Q: The target is a DUF732 domain-containing protein from Streptomyces: MTVRRPLAAILLLTATATACGSDKPDNSKPDNNPASIKNAAQEAVYADQAAKGDPGDLKGVTPSIVAEQGHHICKLLDQGQSVEDAAAQTRLGFSAKETGALIGAAPALCPQHGQAIDAWIAALGQ

The starting design is a 93-residue minibinder: NKKLKKLIKKLLEIIKILKEQELSKEELEELRDEFKEEKKEYKKSGGSKDILFSILIKFGMFLAMANGIPPTPEQLKFYKKLKKSMEKVLKSN

A model of the two together, with the target as the first chain:
């Protein structure tokens, strides 16, 4: 609510204030229904798991914001991209360490991809 | 803060290049390295992790669109609004 206070952070992007920033092309505003509550719990687990993988970068980021990237990763995988391709796309904006943590936590949001994600992580250890 | 303005300026510069040019893998890596340095400076300044993370999400989405899928008219309108908002931040003190 008060993130609209007068400083430059208020003018920044829809980054934090941004339930209002749902000018995103593919979304309508969600209702507070039981599916939304379950989704918030999944997002909290995702954010916690991602922060364990990269605490220096991801600990302390608001769970719904971290999970925005997690949902995007899951969408790519649902659309048929390999974990490698989803990681390469995530790597465009994030470091290797951030990407590994963000991909590695994705089973909290899309458990159907857990085996593929685990295989990809094991292959990184080579 | 001043480090945020530098980060936004670098982001807008990179987005402009990506809209105007097809880049080699090496050129993309150079742009990512430049952005990584601005990320480091913002982190050192104690800048908001939420703001930084949100910027990184949008940067990655714009890069993906530039390299794989052209934006829809709705995405282009969103990008123009976002760019305008970031330019306002750069002009304010």
């Amino acid at each position: 609510m008060t993130v609209r206070r007068p400083l430059a952070a208020i003018l920044l992007l829809t980054a934090t204030a941004t339930a209002c920033g749902s000018d995103k092309p593919d979304n309508s505003k969600p209702d507070n229904n039981p599916a939304s509550i379950k989704n918030a719990a999944q997002e909290a687990v995702y954010a916690d798991q991602a922060a364990k993988g990269d605490p220096g970068d991801l600990k302390g980021v608001t769970p719904s914001i971290v999970a925005e990237q997690g949902h995007h990763i899951c969408k790519l995988l649902d659309q048929g991209q390999s974990v490698e391709d989803a990681a390469a796309q995530t790597r465009l904006g994030f470091s290797a360490k951030e990407t590994g943590a963000l991909i590695g936590a994705a089973p909290a949001l899309c458990p159907q991809h857990g085996q593929a994600i685990d295989a990809w992580i094991a292959a990184l250890g080579q | 803060n001043k480090k945020l303005k530098k980060l936004i300026k670098k982001l807008l510069e990179i987005i402009k290049i990506l809209k105007e040019q097809e880049l080699s893998k090496e050129e993309l890596e150079e742009l990512r390295d430049e952005f990584k340095e601005e990320k480091k400076e913002y982190k050192k300044s104690g800048g908001s992790k939420d703001i930084l993370f949100s910027i990184l999400i949008k940067f990655g989405m714009f890069l993906a669109m530039a390299n794989g899928i052209p934006p829809t008219p709705e995405q282009l309108k969103f990008y123009k609004k976002l760019k305008k908002s970031m330019e306002k931040v750069l002009k304010s003190n």

Where do they meet?

A: All structures and binding effects here are computed, and none is measured. The binder's third helix lies across a mostly helical site, setting its Phe53 among target Leu58, Val61, Ile65, Val66, Gln69, Phe94 and Leu102. Binder Lys49 and Asp50 hydrogen-bond to the target around loop 59–62, while helix 2 forms salt bridges with target Asp57 and Glu98.

Q: Taking the best design so far as the parent each time, what does L4N/I8T do?

A: It is predicted to be very harmful. Neither helix 1 residue keeps a target contact in the parent, yet the mutant has no reliable pose. Replacing hydrophobic side chains with polar ones may destabilize the binder's fold.

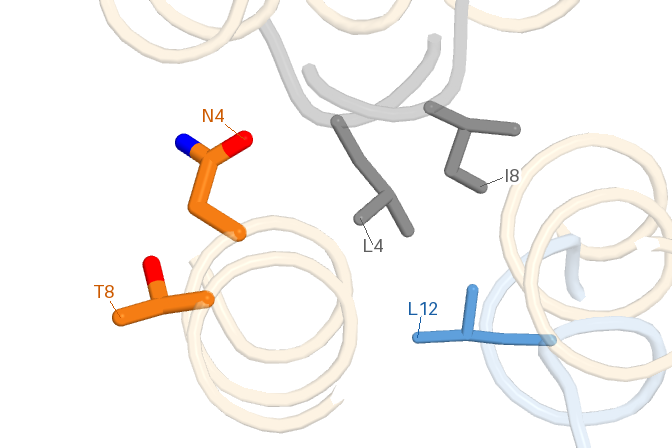
L4N/I8T is laid onto the parent's pose near target Leu12, with old side chains gray, new ones orange and target residues blue. Only one of the repeated predictions is pictured each time, with dashes for its possible hydrogen bonds; the description keeps to bonds found in a majority of the models.

Q: What about P71A?

A: The predicted effect is neutral, so the parent stays. The pose shifts, but neither proline nor alanine at this loop position steadily touches the target.

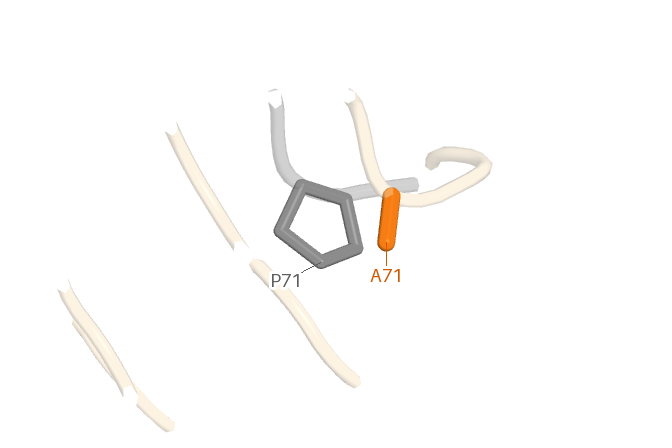
P71A is shown in the mutant's pose, with no target residue close enough to draw.

Q: And D50E/F59V, in helix 3?

A: It comes out behind in the prediction. Binder Asp50 hydrogen-bonds to the backbone and side chain of target Thr62, while binder Phe59 grazes target Leu92 and Gly93. The mutant cannot be placed confidently. Glutamate may be too long for those bonds, though either substitution could be responsible.

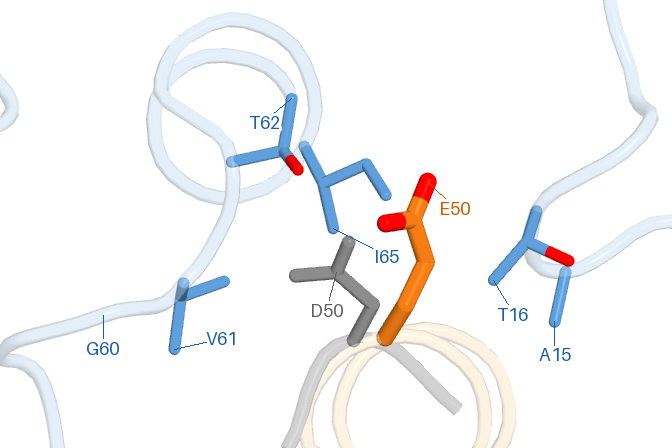
D50E is laid onto the parent's pose near target Gly60, Val61, Thr62 and Ile65.

Q: How does L56G/K77E fare?

A: It is level by the score and is not kept. Leu56 in helix 3 rests against target Phe94, which glycine only brushes, and position 77 in helix 4 has no lasting contact either way. As the pose shifts, binder Ile57 gains packing on Phe94 and binder Lys39 loses its salt bridge to target Glu98, perhaps an even trade.

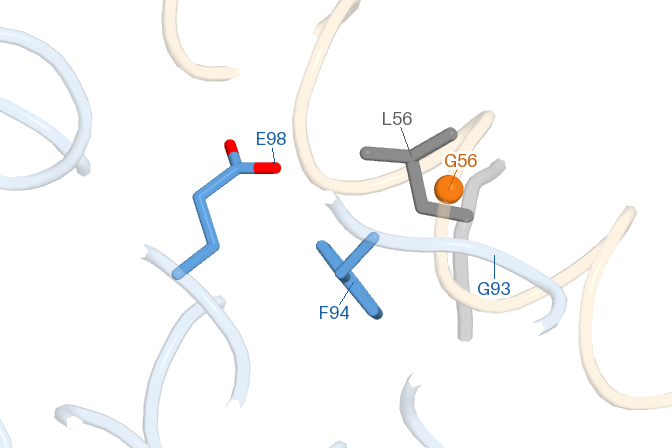
L56G is shown beside target Gly93, Phe94 and Glu98.

Q: What happens with D50Y?

A: It is computed to be highly unfavorable. Aspartate's hydrogen bonds to target Thr62 and packing against target Ile65 give way to no dependable pose. A bulky ring probably cannot replace a short carboxylate against this loop.

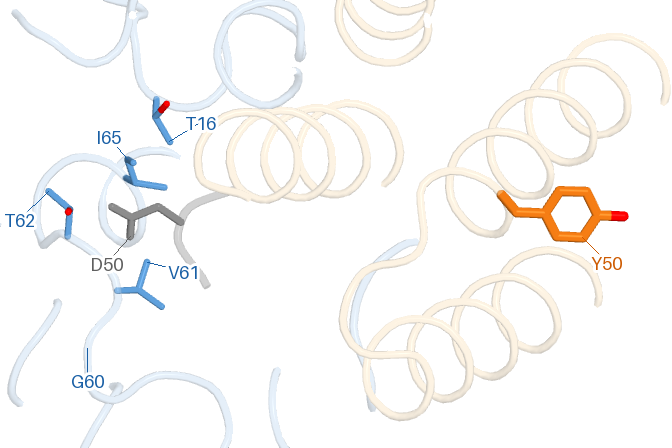
D50Y is laid onto the parent's pose by target Val61, Thr62 and Ile65.

Q: And R32K/K36Y/S54K/L82F?

A: This mutant is superior by the score and becomes the parent. In helix 2, Lys32 trades arginine's packing against target Arg91 for a hydrogen bond to its backbone and contact with target Leu92. Binder Tyr36 hydrogen-bonds to the backbone of target Gly93 and Phe94, where lysine has no steady partner. Binder Lys54 lies against target Ile65, which serine scarcely reaches, and position 82 in helix 4 stays out of contact. The pose also shifts, and no single substitution can take the credit.

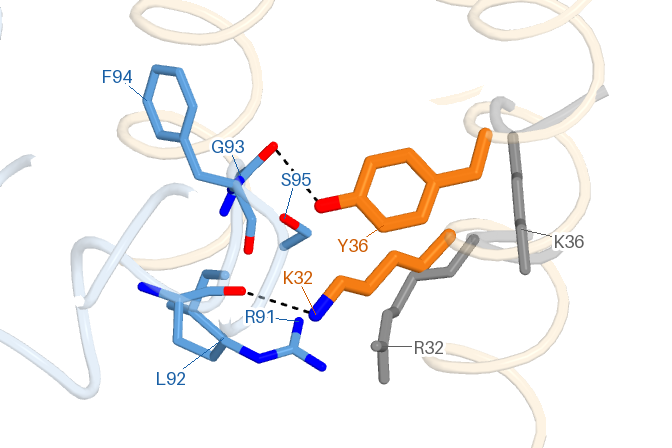
R32K/K36Y is shown in the mutant's pose along target Arg91 to Ser95.

Q: What does K32E do?

A: Its predicted effect is negative. Glutamate might seem a natural partner for target Arg91, but the pose shifts, no salt bridge forms, the backbone hydrogen bond disappears and target Leu92 is only grazed. Lysine's reach and donor group apparently outweigh the charge repulsion.

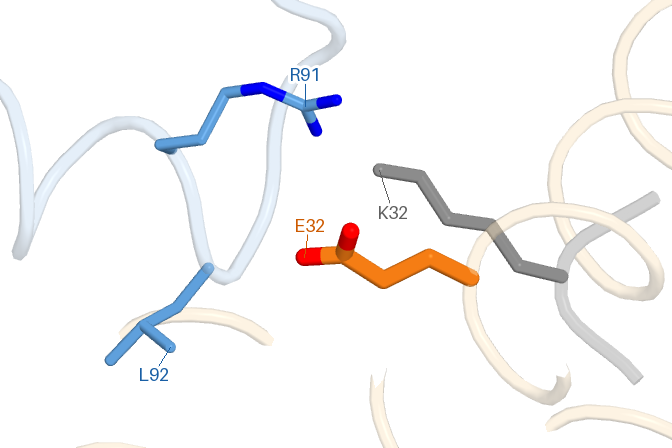
K32E is shown beside target Arg91 and Leu92.

Q: How about K32F/F53I/N67I/P70Y?

A: It comes out far behind in the prediction, with no trustworthy pose. It removes both the Lys32 hydrogen-bond donor and the Phe53 ring that fills the target's largely hydrophobic pocket. Those are plausible but unseparated causes; binder Asn67 and Pro70 have little or no contact to lose.

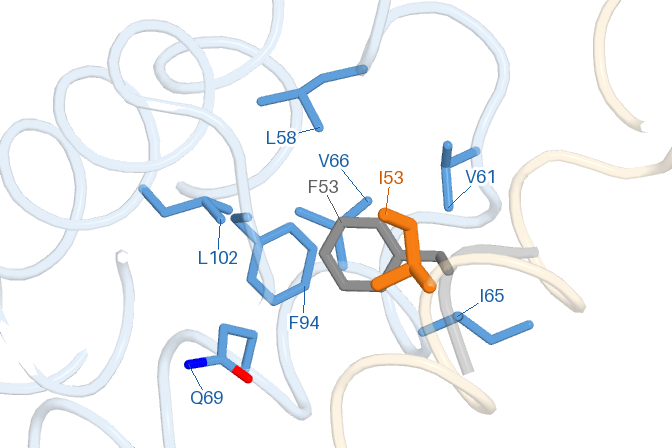
F53I is laid onto the parent's pose among target Leu58, Val61, Ile65, Val66, Gln69, Phe94 and Leu102.

Q: And Y36F/K49H/D50A/L56F?

A: It is far inferior by the score, and its placement is uncertain. Binder Tyr36 and Asp50 lose their hydrogen-bonding groups, histidine may not reach the backbone of target Gly56 and Lys59 as Lys49 does, and a ring at 56 may crowd target Phe94. Any of these could contribute.

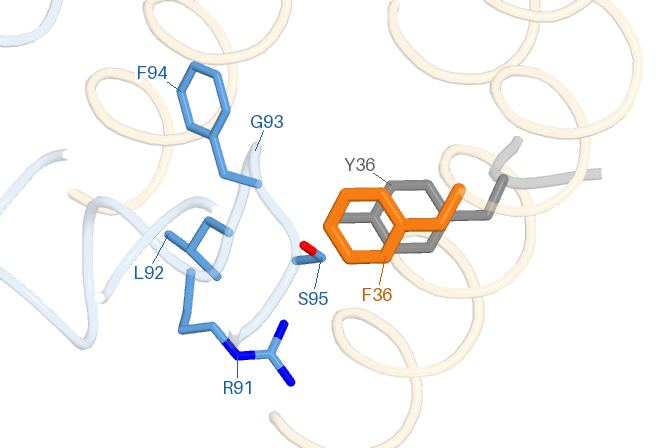
Y36F is shown along target Arg91 to Ser95.

Q: What of D50Y/F53Y/A64V/P70Y?

A: The predicted effect is strongly negative, again without a convincing pose. D50Y does similar damage alone, so little can be inferred about a hydroxyl at binder position 53, valine at 64 near target Gln89 and Leu92, or tyrosine at loop position 70.

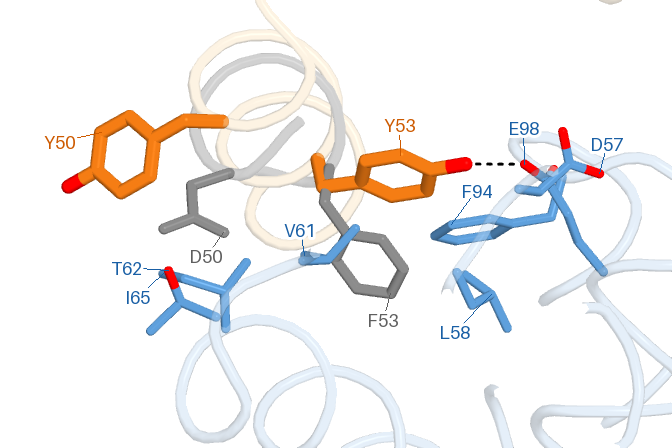
D50Y/F53Y is shown with target Leu58, Val61, Thr62, Ile65 and Phe94.

Q: How does L56Y compare?

A: It is predicted to be harmful. Tyrosine rests against target Phe94 just as leucine does, so the contacts do not explain the loss.

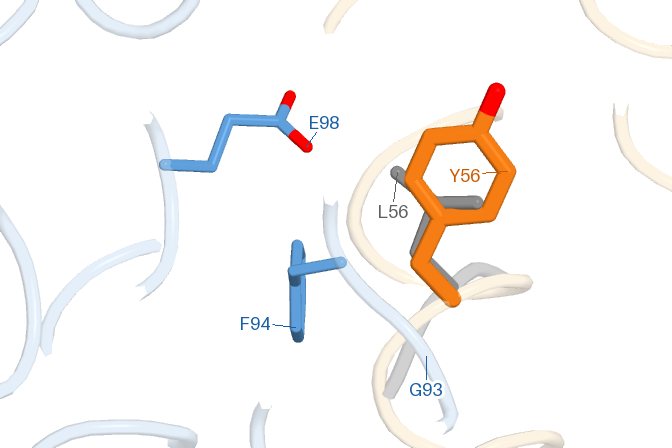
L56Y is shown near target Gly93, Phe94 and Glu98.

Q: And L63Y, further along helix 3?

A: It is computed to be unfavorable. Both side chains contact target Leu92, but the pose moves, suggesting that the larger, more polar ring fits less comfortably.

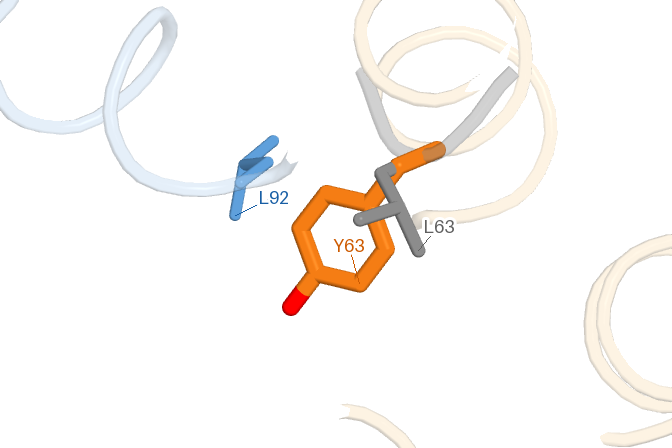
L63Y is shown in the mutant's pose beside target Leu92.

Q: What does N67L do?

A: It comes out ahead in the prediction and is carried forward. Asparagine at this helix 3 position hardly reaches target Leu92, whereas leucine packs against it, probably giving that hydrophobic side chain a better-matched partner.

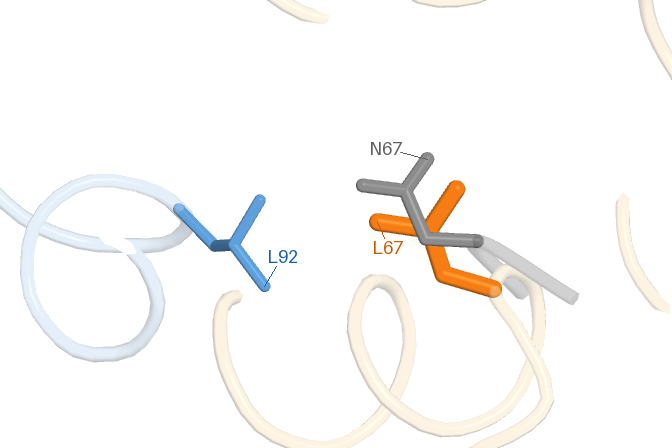
N67L is shown beside target Leu92.

Q: What about I57L/F59T?

A: It is inferior by the score. In a shifted pose, binder Leu57 keeps isoleucine's contact with target Phe94 and adds target Glu68 and Gln69. Binder Thr59 settles against target Gly93, which phenylalanine only skims. These added contacts leave the decline unexplained.

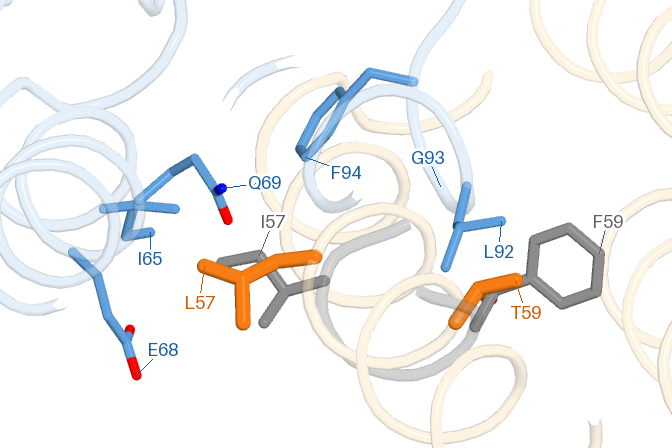
I57L/F59T is shown with target Glu68, Gln69, Gly93 and Phe94.

Q: And Y36I?

A: It is predicted to be harmless, though the parent keeps tyrosine. The hydrogen bond to the backbone of target Phe94 vanishes and isoleucine makes no lasting contact, so that bond seems dispensable here.

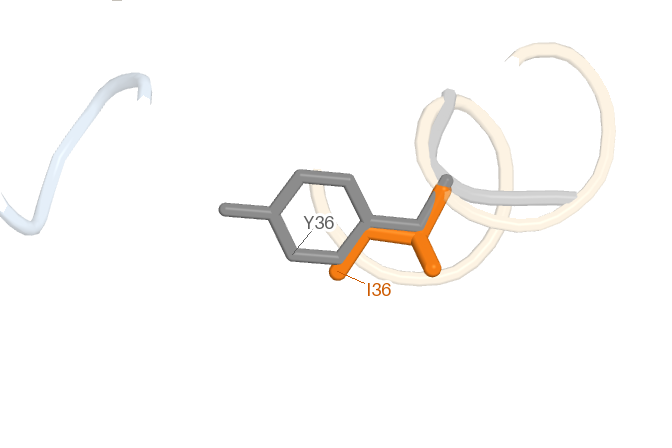
Y36I is shown in the mutant's pose, with no target residue near enough to draw.

Q: How does L56G/K58V fare?

A: It is computed to be highly favorable and becomes the parent. Glycine gives up most of leucine's contact with target Phe94, and neither residue at 58, also in helix 3, steadily touches the target. Binder Thr72 gains packing against target Lys75, while binder Lys39 loses its bridge to target Glu98 and binder Asp50 its packing against target Thr62. These contacts hardly explain so large a gain. Valine may help the binder's own packing, but the earlier L56G mutant has a different parent and partner substitution, so neither change is isolated.

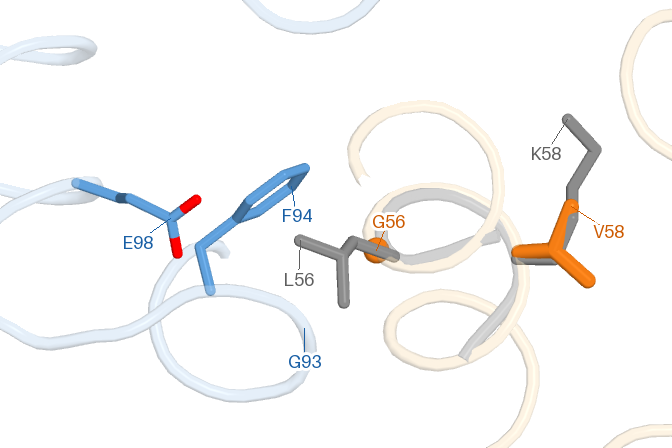
L56G/K58V is shown near target Gly93, Phe94 and Glu98.

Q: And I69V/E74D?

A: It comes out about even in the prediction and is not kept. The shorter valine in the binder's loop loosens contact with target Gln89. Aspartate in helix 4 preserves glutamate's salt bridge to target Lys75, although binder Thr72 no longer packs there.

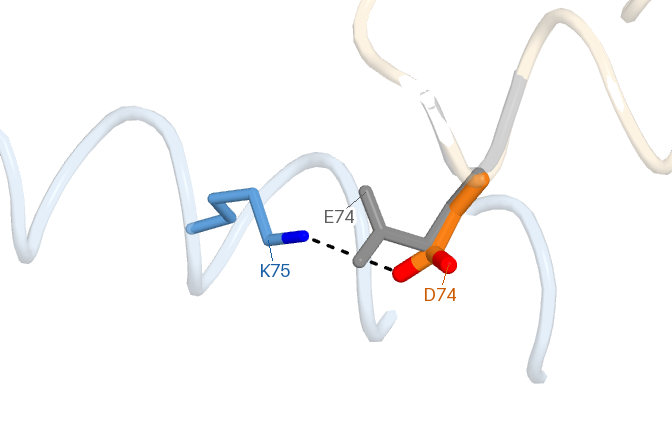
E74D is shown in the mutant's pose beside target Lys75.

Q: Which design is best overall?

A: The one carrying R32K/K36Y/S54K/L56G/K58V/N67L/L82F, which is far superior to the start by the score and has a confidently predicted interface: NKKLKKLIKKLLEIIKILKEQELSKEELEELKDEFYEEKKEYKKSGGSKDILFKIGIVFGMFLAMALGIPPTPEQLKFYKKFKKSMEKVLKSN

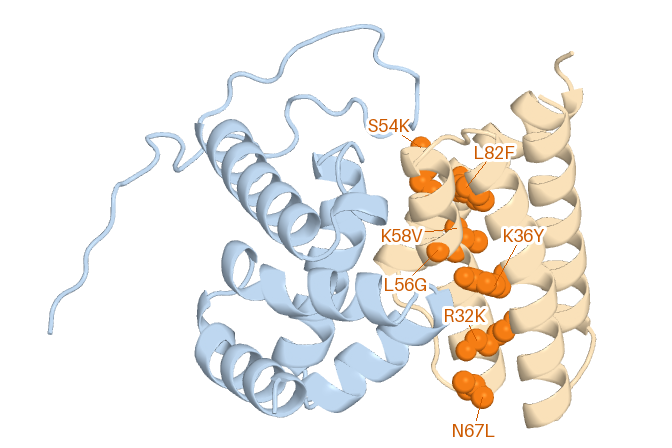
The final complex shows the target in pale blue and the binder in pale orange, with side chains that differ from the start as orange spheres.

Q: What does this target want from a binder?

A: The predictions favor a helix that places Asp50 against target Thr62 and Phe53 in the neighboring hydrophobic pocket, although Phe53 is never changed alone. They prefer leucines at 63 and 67 against target Leu92, and lysine over glutamate at 32. Around this core, the best model has binder Lys49 bonding to target backbone, Lys54 against target Ile65 and Ile57 against target Phe94. Binder Lys43 and Glu74 form salt bridges with target Asp57 and Lys75, while binder Gln75 and Phe78 meet target His72 and Glu68. Binder Gly56 and Val58 are favored as a pair.

The predictions argue against tyrosine at 50, 56 or 63, and against making positions 4 and 8 both polar, even though those two have no steady target contact.